# Fitting a minibinder to a CYTH-like domain

A phenylalanine sits on one strand of our target, offering a binder an aromatic ring to rest against, with backbone hydrogen bonds available alongside. The target is a CYTH-like domain-containing protein from Hexamita inflata.

Target sequence: MEQEIKITINSVEQFNKFINHFEQIPEPEVQTNTYLKNEYLTENKIALRIRDSNNELILTTKQKSKHVNGYFVCEETNTPIERVSVEEFIKNNDNENYKNLEVYAIIKTKRHHRDLNQFHLECDDVVVEHPQHISFCEIECETTDPETCKEQLLQLFAQLEITDFEYSKTTKLGRAMNK

Starting minibinder, 73 residues: MKVRITKEPTGPGGSGGLPESYTYDVEVDDVELTDELIYLIALVMLDIDDDKPVSIFEELLKNFIENYVKENQ

In silico complex, binder last:
């Protein structure tokens, strides 16, 4: 069973020292997630997001489609849209359900990929621009051998004198909303 | 009350280009499914990466629901 190790490094300097230690340094992936809401979406419990990634804009919805005895199913749609600013999308979309959209959250992630032996690490430099301006650095690893992964990460942290870190289970949107 | 959540892809090319349906089986006792919580679950499911293994997705979602219930009971 795969488990997730998620570590927040509280110092940008220590995070940069970590990601720059590796010999293989592929280009990071840059992603902006903009969450949108209005009265209609809130009343109908529809989450709406525009993701800007890999020079592509994807409009995503997620909502409950049915509910029986505490079980419910969520539907997700993903629709590529033409390159447009979020402001222009809000102003000029044709969908009557998307009138008066507001920005709910803006989360920009720069994701660096690193291999620590058999473990693939996603090392994120995150900037939240809405509703508040915060930034943080995270290292994530999904693995069937979390004890070995933790041991190797801590050993490398010690070697690099990385000391200002903590384990986390909080999602990026959760941190953006301070929940 | 127990909460079971099923993710169904809609339209062509769901997550990863091929339609896939996942059922997330999250069990949290003493949960009231209010309109607010249902909406927050949809938001959190968008926030969790679609390519995470099912067990990790379930753990993250369970942690969110448990913390919400603890703070709002």
């Amino acid at each position: 069973m795969e488990q997730e190790i998620k570590i927040t490094i509280n110092s940008v300097e220590q995070f940069n020292k970590f990601i720059n230690h590796f010999e293989q340094i592929p280009e990071p992936e840059v992603q902006t997630n903009t969450y949108l809401k209005n009265e209609y979406l809130t009343e109908n419990k529809i989450a709406l997001r525009i993701r800007d990634s890999n020079n592509e804009l994807i409009l995503t919805t997620k909502q409950k489609s049915k509910h029986v005895n505490g079980y419910f199913v969520c539907e997700e749609t993903n629709t590529p849209i033409e390159r447009v600013s979020v402001e222009e999308f809000i102003k000029n979309n044709d969908n009557e359900n998307y009138k008066n959209l507001e920005v709910y959250a803006i989360i920009k992630t720069k994701r660096h990929h690193r291999d620590l032996n058999q473990f693939h690490l996603e090392c994120d430099d995150v900037v939240v621009e809405h509703p508040q301006h915060i930034s943080f650095c995270e290292i994530e690893c999904e693995t069937t051998d979390p004890e070995t992964c933790k041991e190797q990460l801590l050993q490398l942290f010690a070697q690099l004198e990385i000391t200002d870190f903590e384990y986390s289970k909080t999602t990026k949107l959760g941190r953006a909303m301070n929940k | 009350m127990k909460v079971r959540i099923t993710k169904e892809p809609t339209g062509p090319g769901g997550s990863g280009g091929l339609p896939e349906s996942y059922t997330y089986d999250v069990e949290v006792d003493d949960v009231e499914l209010t309109d607010e919580l249902i909406y927050l679950i949809a938001l959190v499911m968008l926030d969790i990466d679609d390519d995470k293994p099912v067990s990790i997705f379930e753990e993250l979602l369970k942690n969110f629901i448990e913390n919400y219930v603890k703070e709002n009971q």

That phenylalanine is the target's F72. The starting binder pairs its first strand with F72's strand, while its helices reach across the neighbouring surface. All structures and binding outcomes here are computed, not measured. Each variant mutates the current lead, the best binder so far.

## 1. T6E+L46I+I56K

Binder T6 pairs with the target strand, first-helix L46 nestles among target Y35, A47, R49, T60 and K62, and second-helix I56 meets target E2, Q3, E4 and E142. In the prediction, these mutations seem to hurt binding badly. The binder cannot be placed reliably, so the cause is unclear.

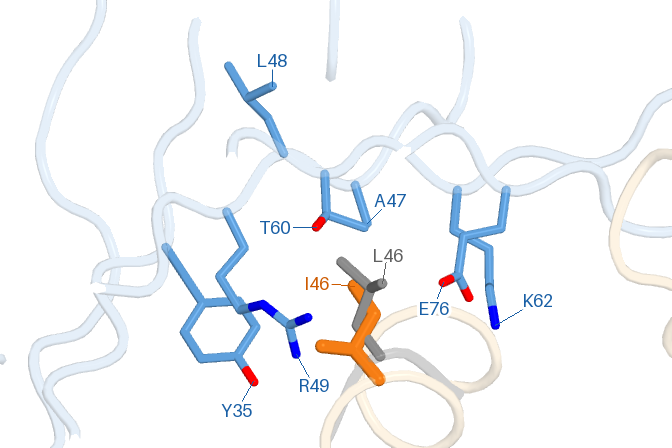
L46I overlaid on the earlier pose, with the old side chain gray, the new one orange, and target residues including Y35, R49 and K62 blue. Only one of the repeated predictions is pictured each time, with dashes for its possible hydrogen bonds; the text counts only contacts that most of the models share.

## 2. D35E+I41V+K52H

In the first helix, D35 forms a salt bridge with target K45 and I41 touches target F72; loop residue K52 bridges to target E4, E140 and E142. The variant's predicted grip is far looser, with no dependable placement. Mostly neutral histidine may suit that acidic cluster poorly, though its effect is not isolated.

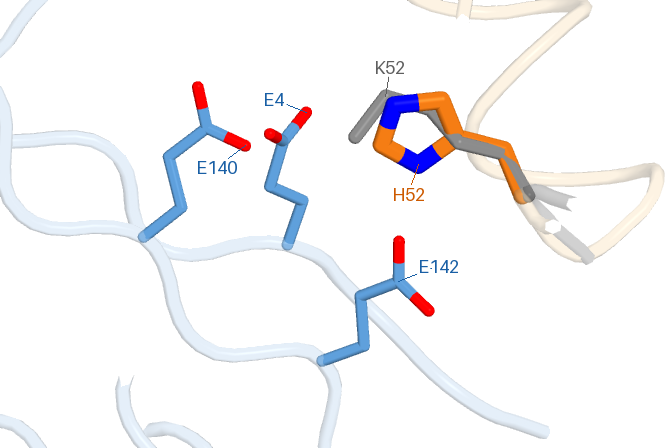
K52H beside target E4, E140 and E142.

## 3. L40Q+L46M+I56K

First-helix L40 has no lasting contact, L46 sits by target Y35 and R49, and I56 lies against target E4 and E142. Modelled binding suffers greatly, and no clear arrangement emerges. Both this and the first variant replace L46 and introduce I56K, making either change a suspect.

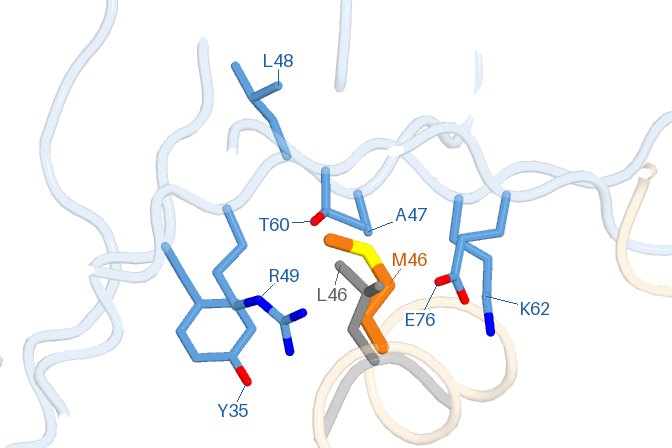
L46M overlaid on the earlier pose, among target Y35, A47, R49, T60 and K62.

## 4. V3G+I41M+I56H

First-strand V3 and helical I41 both touch target F72, while I56 contacts the target's N-terminal stretch. The combination is predicted to be very harmful to binding, leaving the complex uncertain. Glycine may weaken the strand and uncover F72, but the other mutations could also contribute.

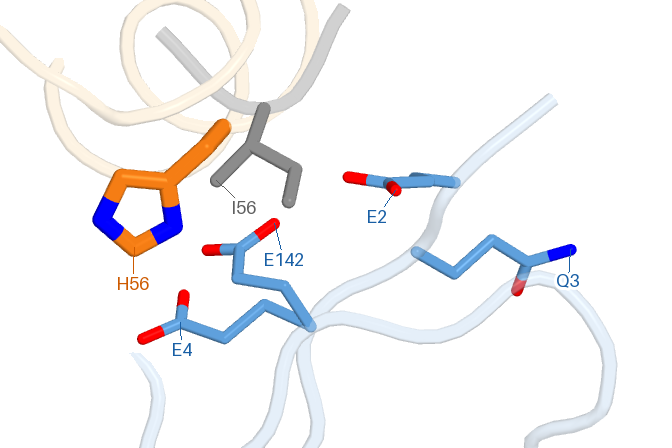
I56H beside target E2, Q3, E4 and E142.

## 5. E59L

Second-helix E59 forms a salt bridge with target K169. The variant's computed affinity roughly equals the current lead's, so it is not kept. Leucine finds no steady partner, suggesting that the bridge is dispensable or that small contact changes elsewhere compensate.

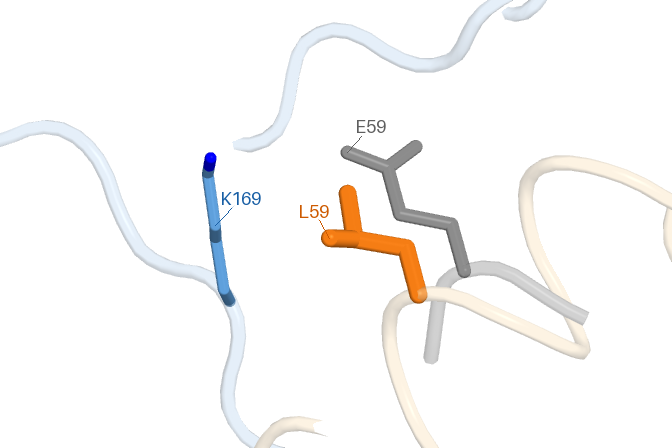
E59L near target K169.

## 6. L43F

First-helix L43 rests against target A47 and Y104. With phenylalanine, predicted recognition of the target is far poorer. No trustworthy placement remains; the larger, rigid ring probably does not fit here.

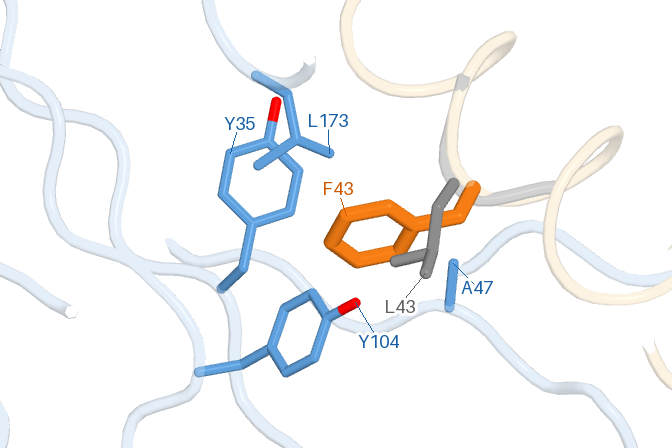
L43F overlaid on the earlier pose, near target Y35, A47, Y104 and L173.

## 7. A42L

First-helix A42 touches target K62. In the model, leucine seems to help binding, and this variant becomes the current lead. L42 reaches target K45, K62, Q63, F72 and C74, probably filling space that alanine leaves empty. Even lysines can support such packing, through the hydrocarbon part of their side chains.

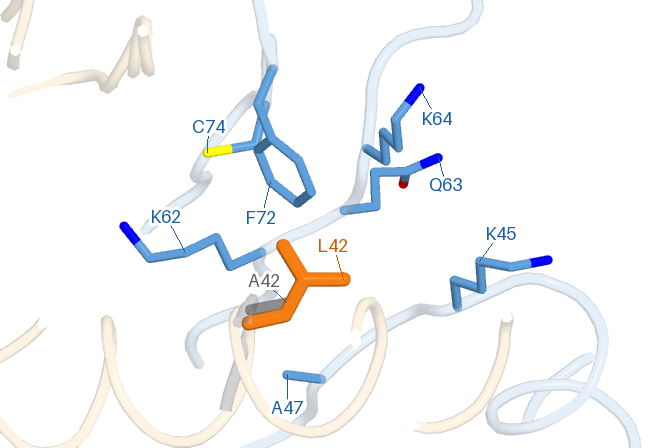
A42L among target K45, K62, Q63, F72 and C74.

## 8. L18G+E20S+E27R

Loop residues L18 and E20 and second-strand E27 have no consistent target contacts. The variant's predicted grip is tighter, and all three mutations are carried forward.

S20 hydrogen-bonds to target N78, G18 grazes target N78 and P80, and R27 lies against target Y71. The binder also shifts: first-strand contacts with F72 are lost, and the second strand takes up the pairing, with Y22 bonding to target E76. This rearrangement may explain the gain, which cannot be assigned to one mutation.

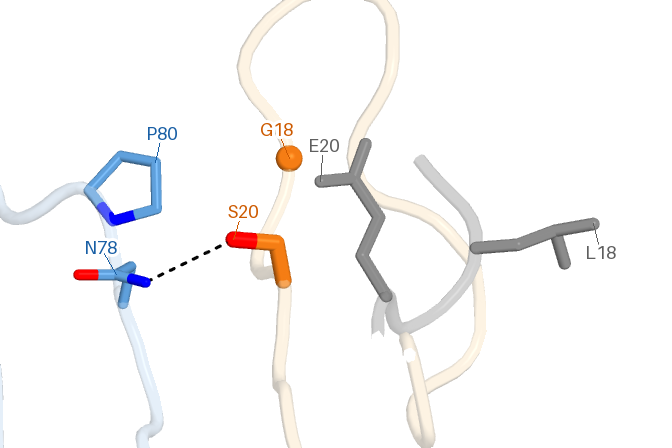
E20S and L18G near target N78 and P80, with the old binder overlaid on the new pose.

## 9. G17S+Y24H+I38R

Loop residue G17 brushes target P80, second-strand Y24 bonds to target C74 and E76, and first-helix I38 touches target K64, H67 and F72. Computed binding drops sharply. H24 keeps the backbone pairing but loses the hydrogen bond to E76, while R38 puts positive charge beside target K64. Repulsion is a plausible, unproven cause.

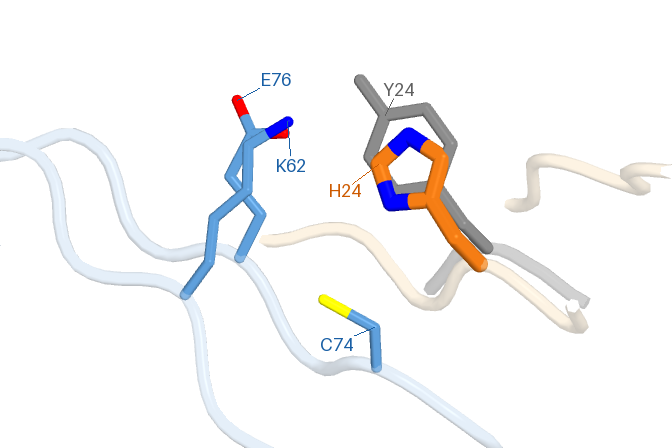
Y24H beside target K62, C74 and E76.

## 10. L42K

Binder L42 now sits against target K62, Q63 and C74. Lysine is predicted to be very harmful to binding, and the binder has no reliable position. Unlike alanine or leucine, it would probably bury a positive charge beside target K62.

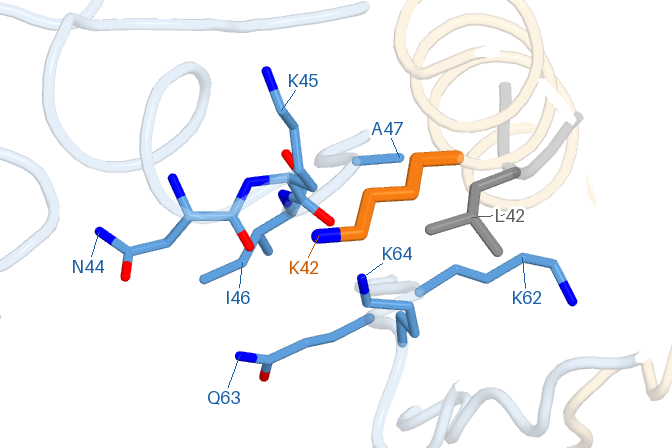
L42K overlaid on the earlier pose, near target K45, K62, Q63 and K64.

## 11. T23Q

Second-strand T23 touches and hydrogen-bonds to target E75. The expected affinity with glutamine about equals that of the current lead, which stays. Q23 loses the bond but rests against target V73 and E75, apparently an even exchange.

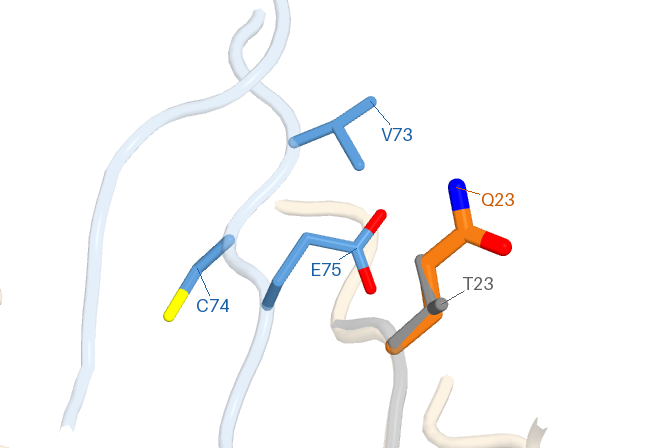
T23Q beside target V73, C74 and E75.

## 12. R27E+L42A+I56V

Binder R27 contacts target Y71, L42 meets target K62, Q63 and C74, and I56 meets target Q3, E4 and E142. Predicted recognition is poorer than in the current lead.

E27 loses Y71 and A42 retains only K62, while V56 keeps its partners. The binder shifts back toward first-strand pairing. The two reversions look likelier causes than the valine, though they are not tested separately here.

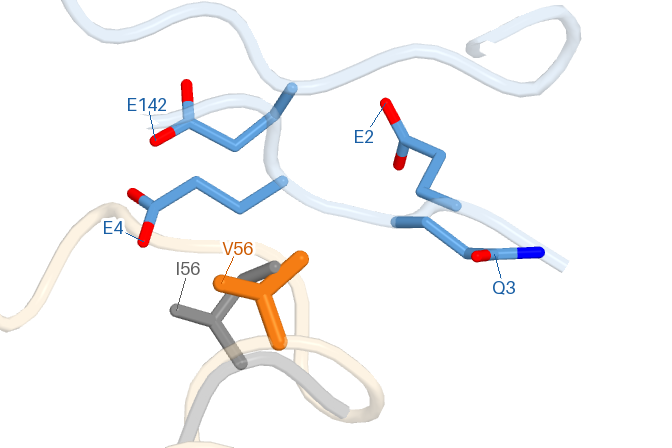
I56V beside target E2, Q3, E4 and E142.

## 13. T23I

Binder T23, the hydrogen-bond partner of target E75, now becomes isoleucine. This seems not to matter for modelled binding, and threonine stays. I23 only skims target V73, C74 and E75. Together with the glutamine result, this suggests that the side-chain bond adds little.

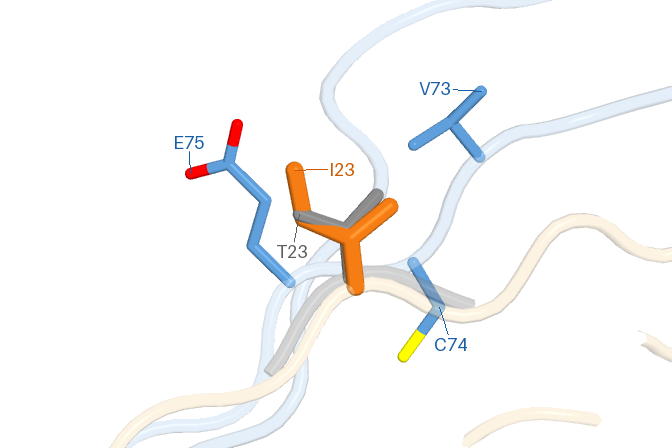
T23I beside target V73, C74 and E75.

## 14. Y24A

Binder Y24 pairs its backbone with target C74, lies against C74 and E76, and hydrogen-bonds to the latter. The predicted grip is about as tight as before, so the lead is unchanged. A24 preserves the backbone pairing, while binder Y22 picks up bonds to target K62 and E76, perhaps covering for the missing tyrosine.

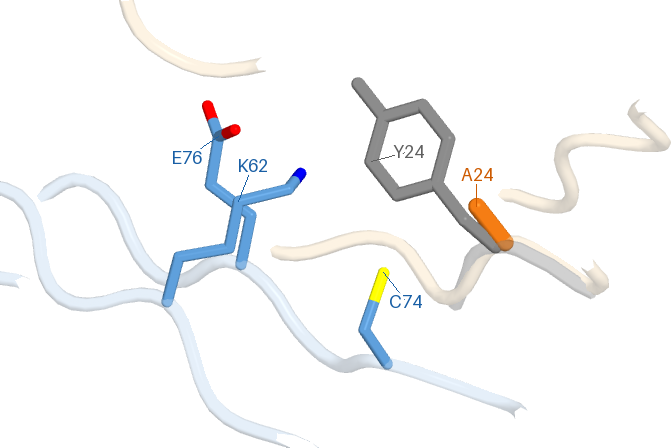
Y24A beside target K62, C74 and E76.

## 15. P9E+S21N+N63D

First-strand P9 has no regular partner, loop residue S21 touches target T77, and second-helix N63 touches target K169. Together the mutations help computed binding, giving a new lead.

D63 forms a salt bridge with K169, N21 adds a hydrogen bond to the backbone of target N78, and E9 remains unengaged. Binder P19 also settles against target I58 and N78. Charge pairing and a closer-fitting loop may both contribute.

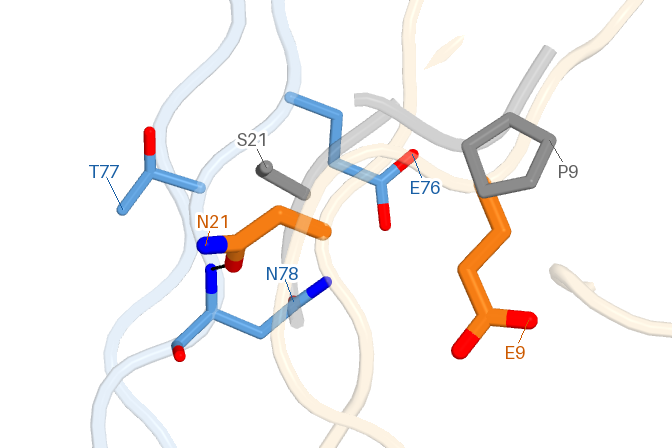
S21N and P9E, shown with target E76, T77 and N78.

## 16. D25S

Second-strand D25 leans on target Y71. Serine is predicted to be inconsequential for binding and is not adopted. It makes only glancing contact with target Y71, F72 and V73, suggesting that the aspartate's packing matters little.

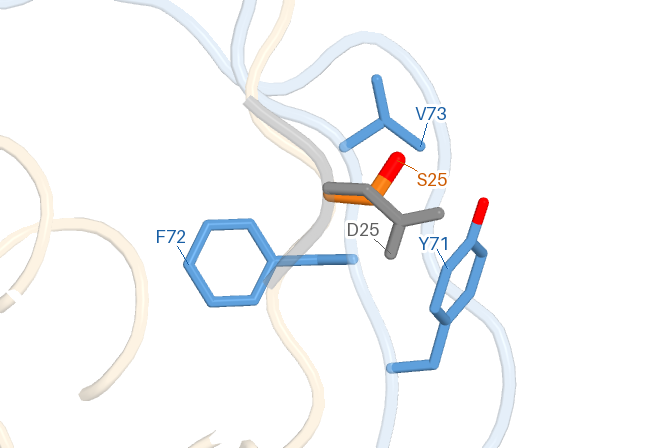
D25S beside target Y71, F72 and V73.

## 17. V28A+E36L+Y39R

Second-strand V28 pairs with the backbone of target G70; in the first helix, E36 brushes target K45 and Y39 rests on target K45 and I46. Predicted affinity trails the current lead's by a wide margin, with no convincing placement. Removing an acid and adding arginine near K45 may cause repulsion, and alanine may weaken the strand.

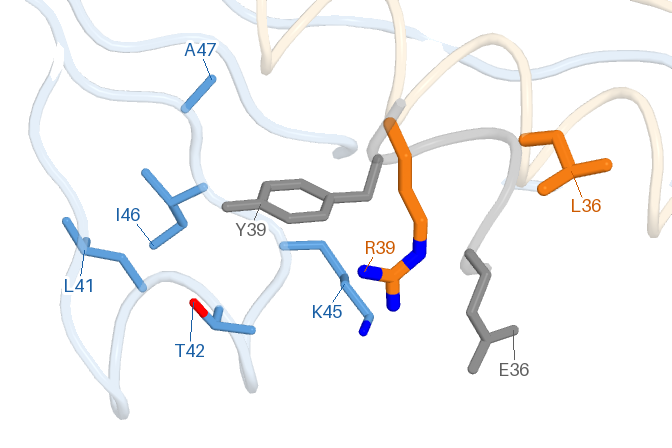
Y39R and E36L overlaid on the earlier pose, near target T42, K45 and I46.

## 18. D35L

First-helix D35 now forms a salt bridge with target K64. Modelled recognition is about equal to that of the current lead, which is retained. L35 lies against K64, so nonpolar contact may offset the lost charge pair.

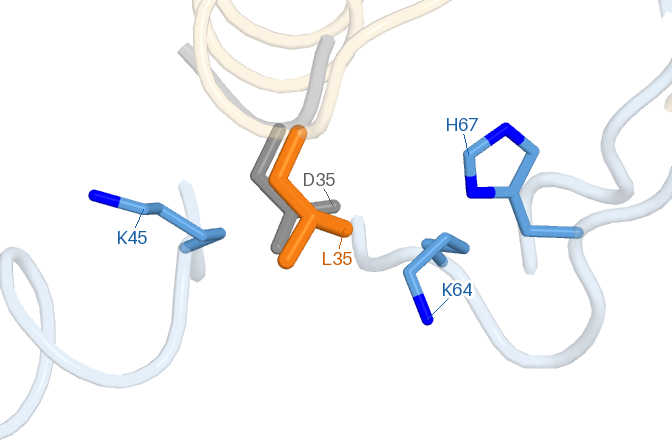
D35L near target K45, K64 and H67.

## What this target wants

The best design is variant 15, carrying P9E+L18G+E20S+S21N+E27R+A42L+N63D. It is predicted to bind far better than the start, with a confidently modelled interface.

Final sequence: MKVRITKEETGPGGSGGGPSNYTYDVRVDDVELTDELIYLILLVMLDIDDDKPVSIFEELLKDFIENYVKENQ

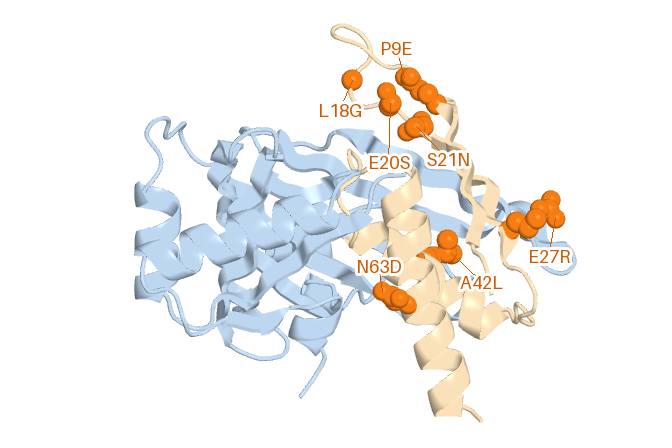
The final complex, with the target pale blue, the binder pale orange and side chains that differ from the start as orange spheres.

The predictions favor a binder strand whose residues 22, 24, 26 and 28 pair with the backbone of target E76, C74, F72 and G70, preceded by a polar loop reaching target N78. Side chains at binder positions 23 to 25 tolerate the single changes tried.

They also favor well-sized hydrophobic side chains on the first helix: I38 and I41 against target F72, L43 by target A47, and L46 by target Y35 and R49. Leucine at binder position 42 is the only predicted gain traced to a single mutation. Around this core, binder K52 faces the target's acidic cluster and D63 pairs with target K169, although neither is tested alone.

The predictions argue against lysine at binder position 42 and phenylalanine at 43. More tentatively, since these mutations come in groups, they discourage arginine at 38 or 39, lysine or histidine at 56, and replacing L46 or K52.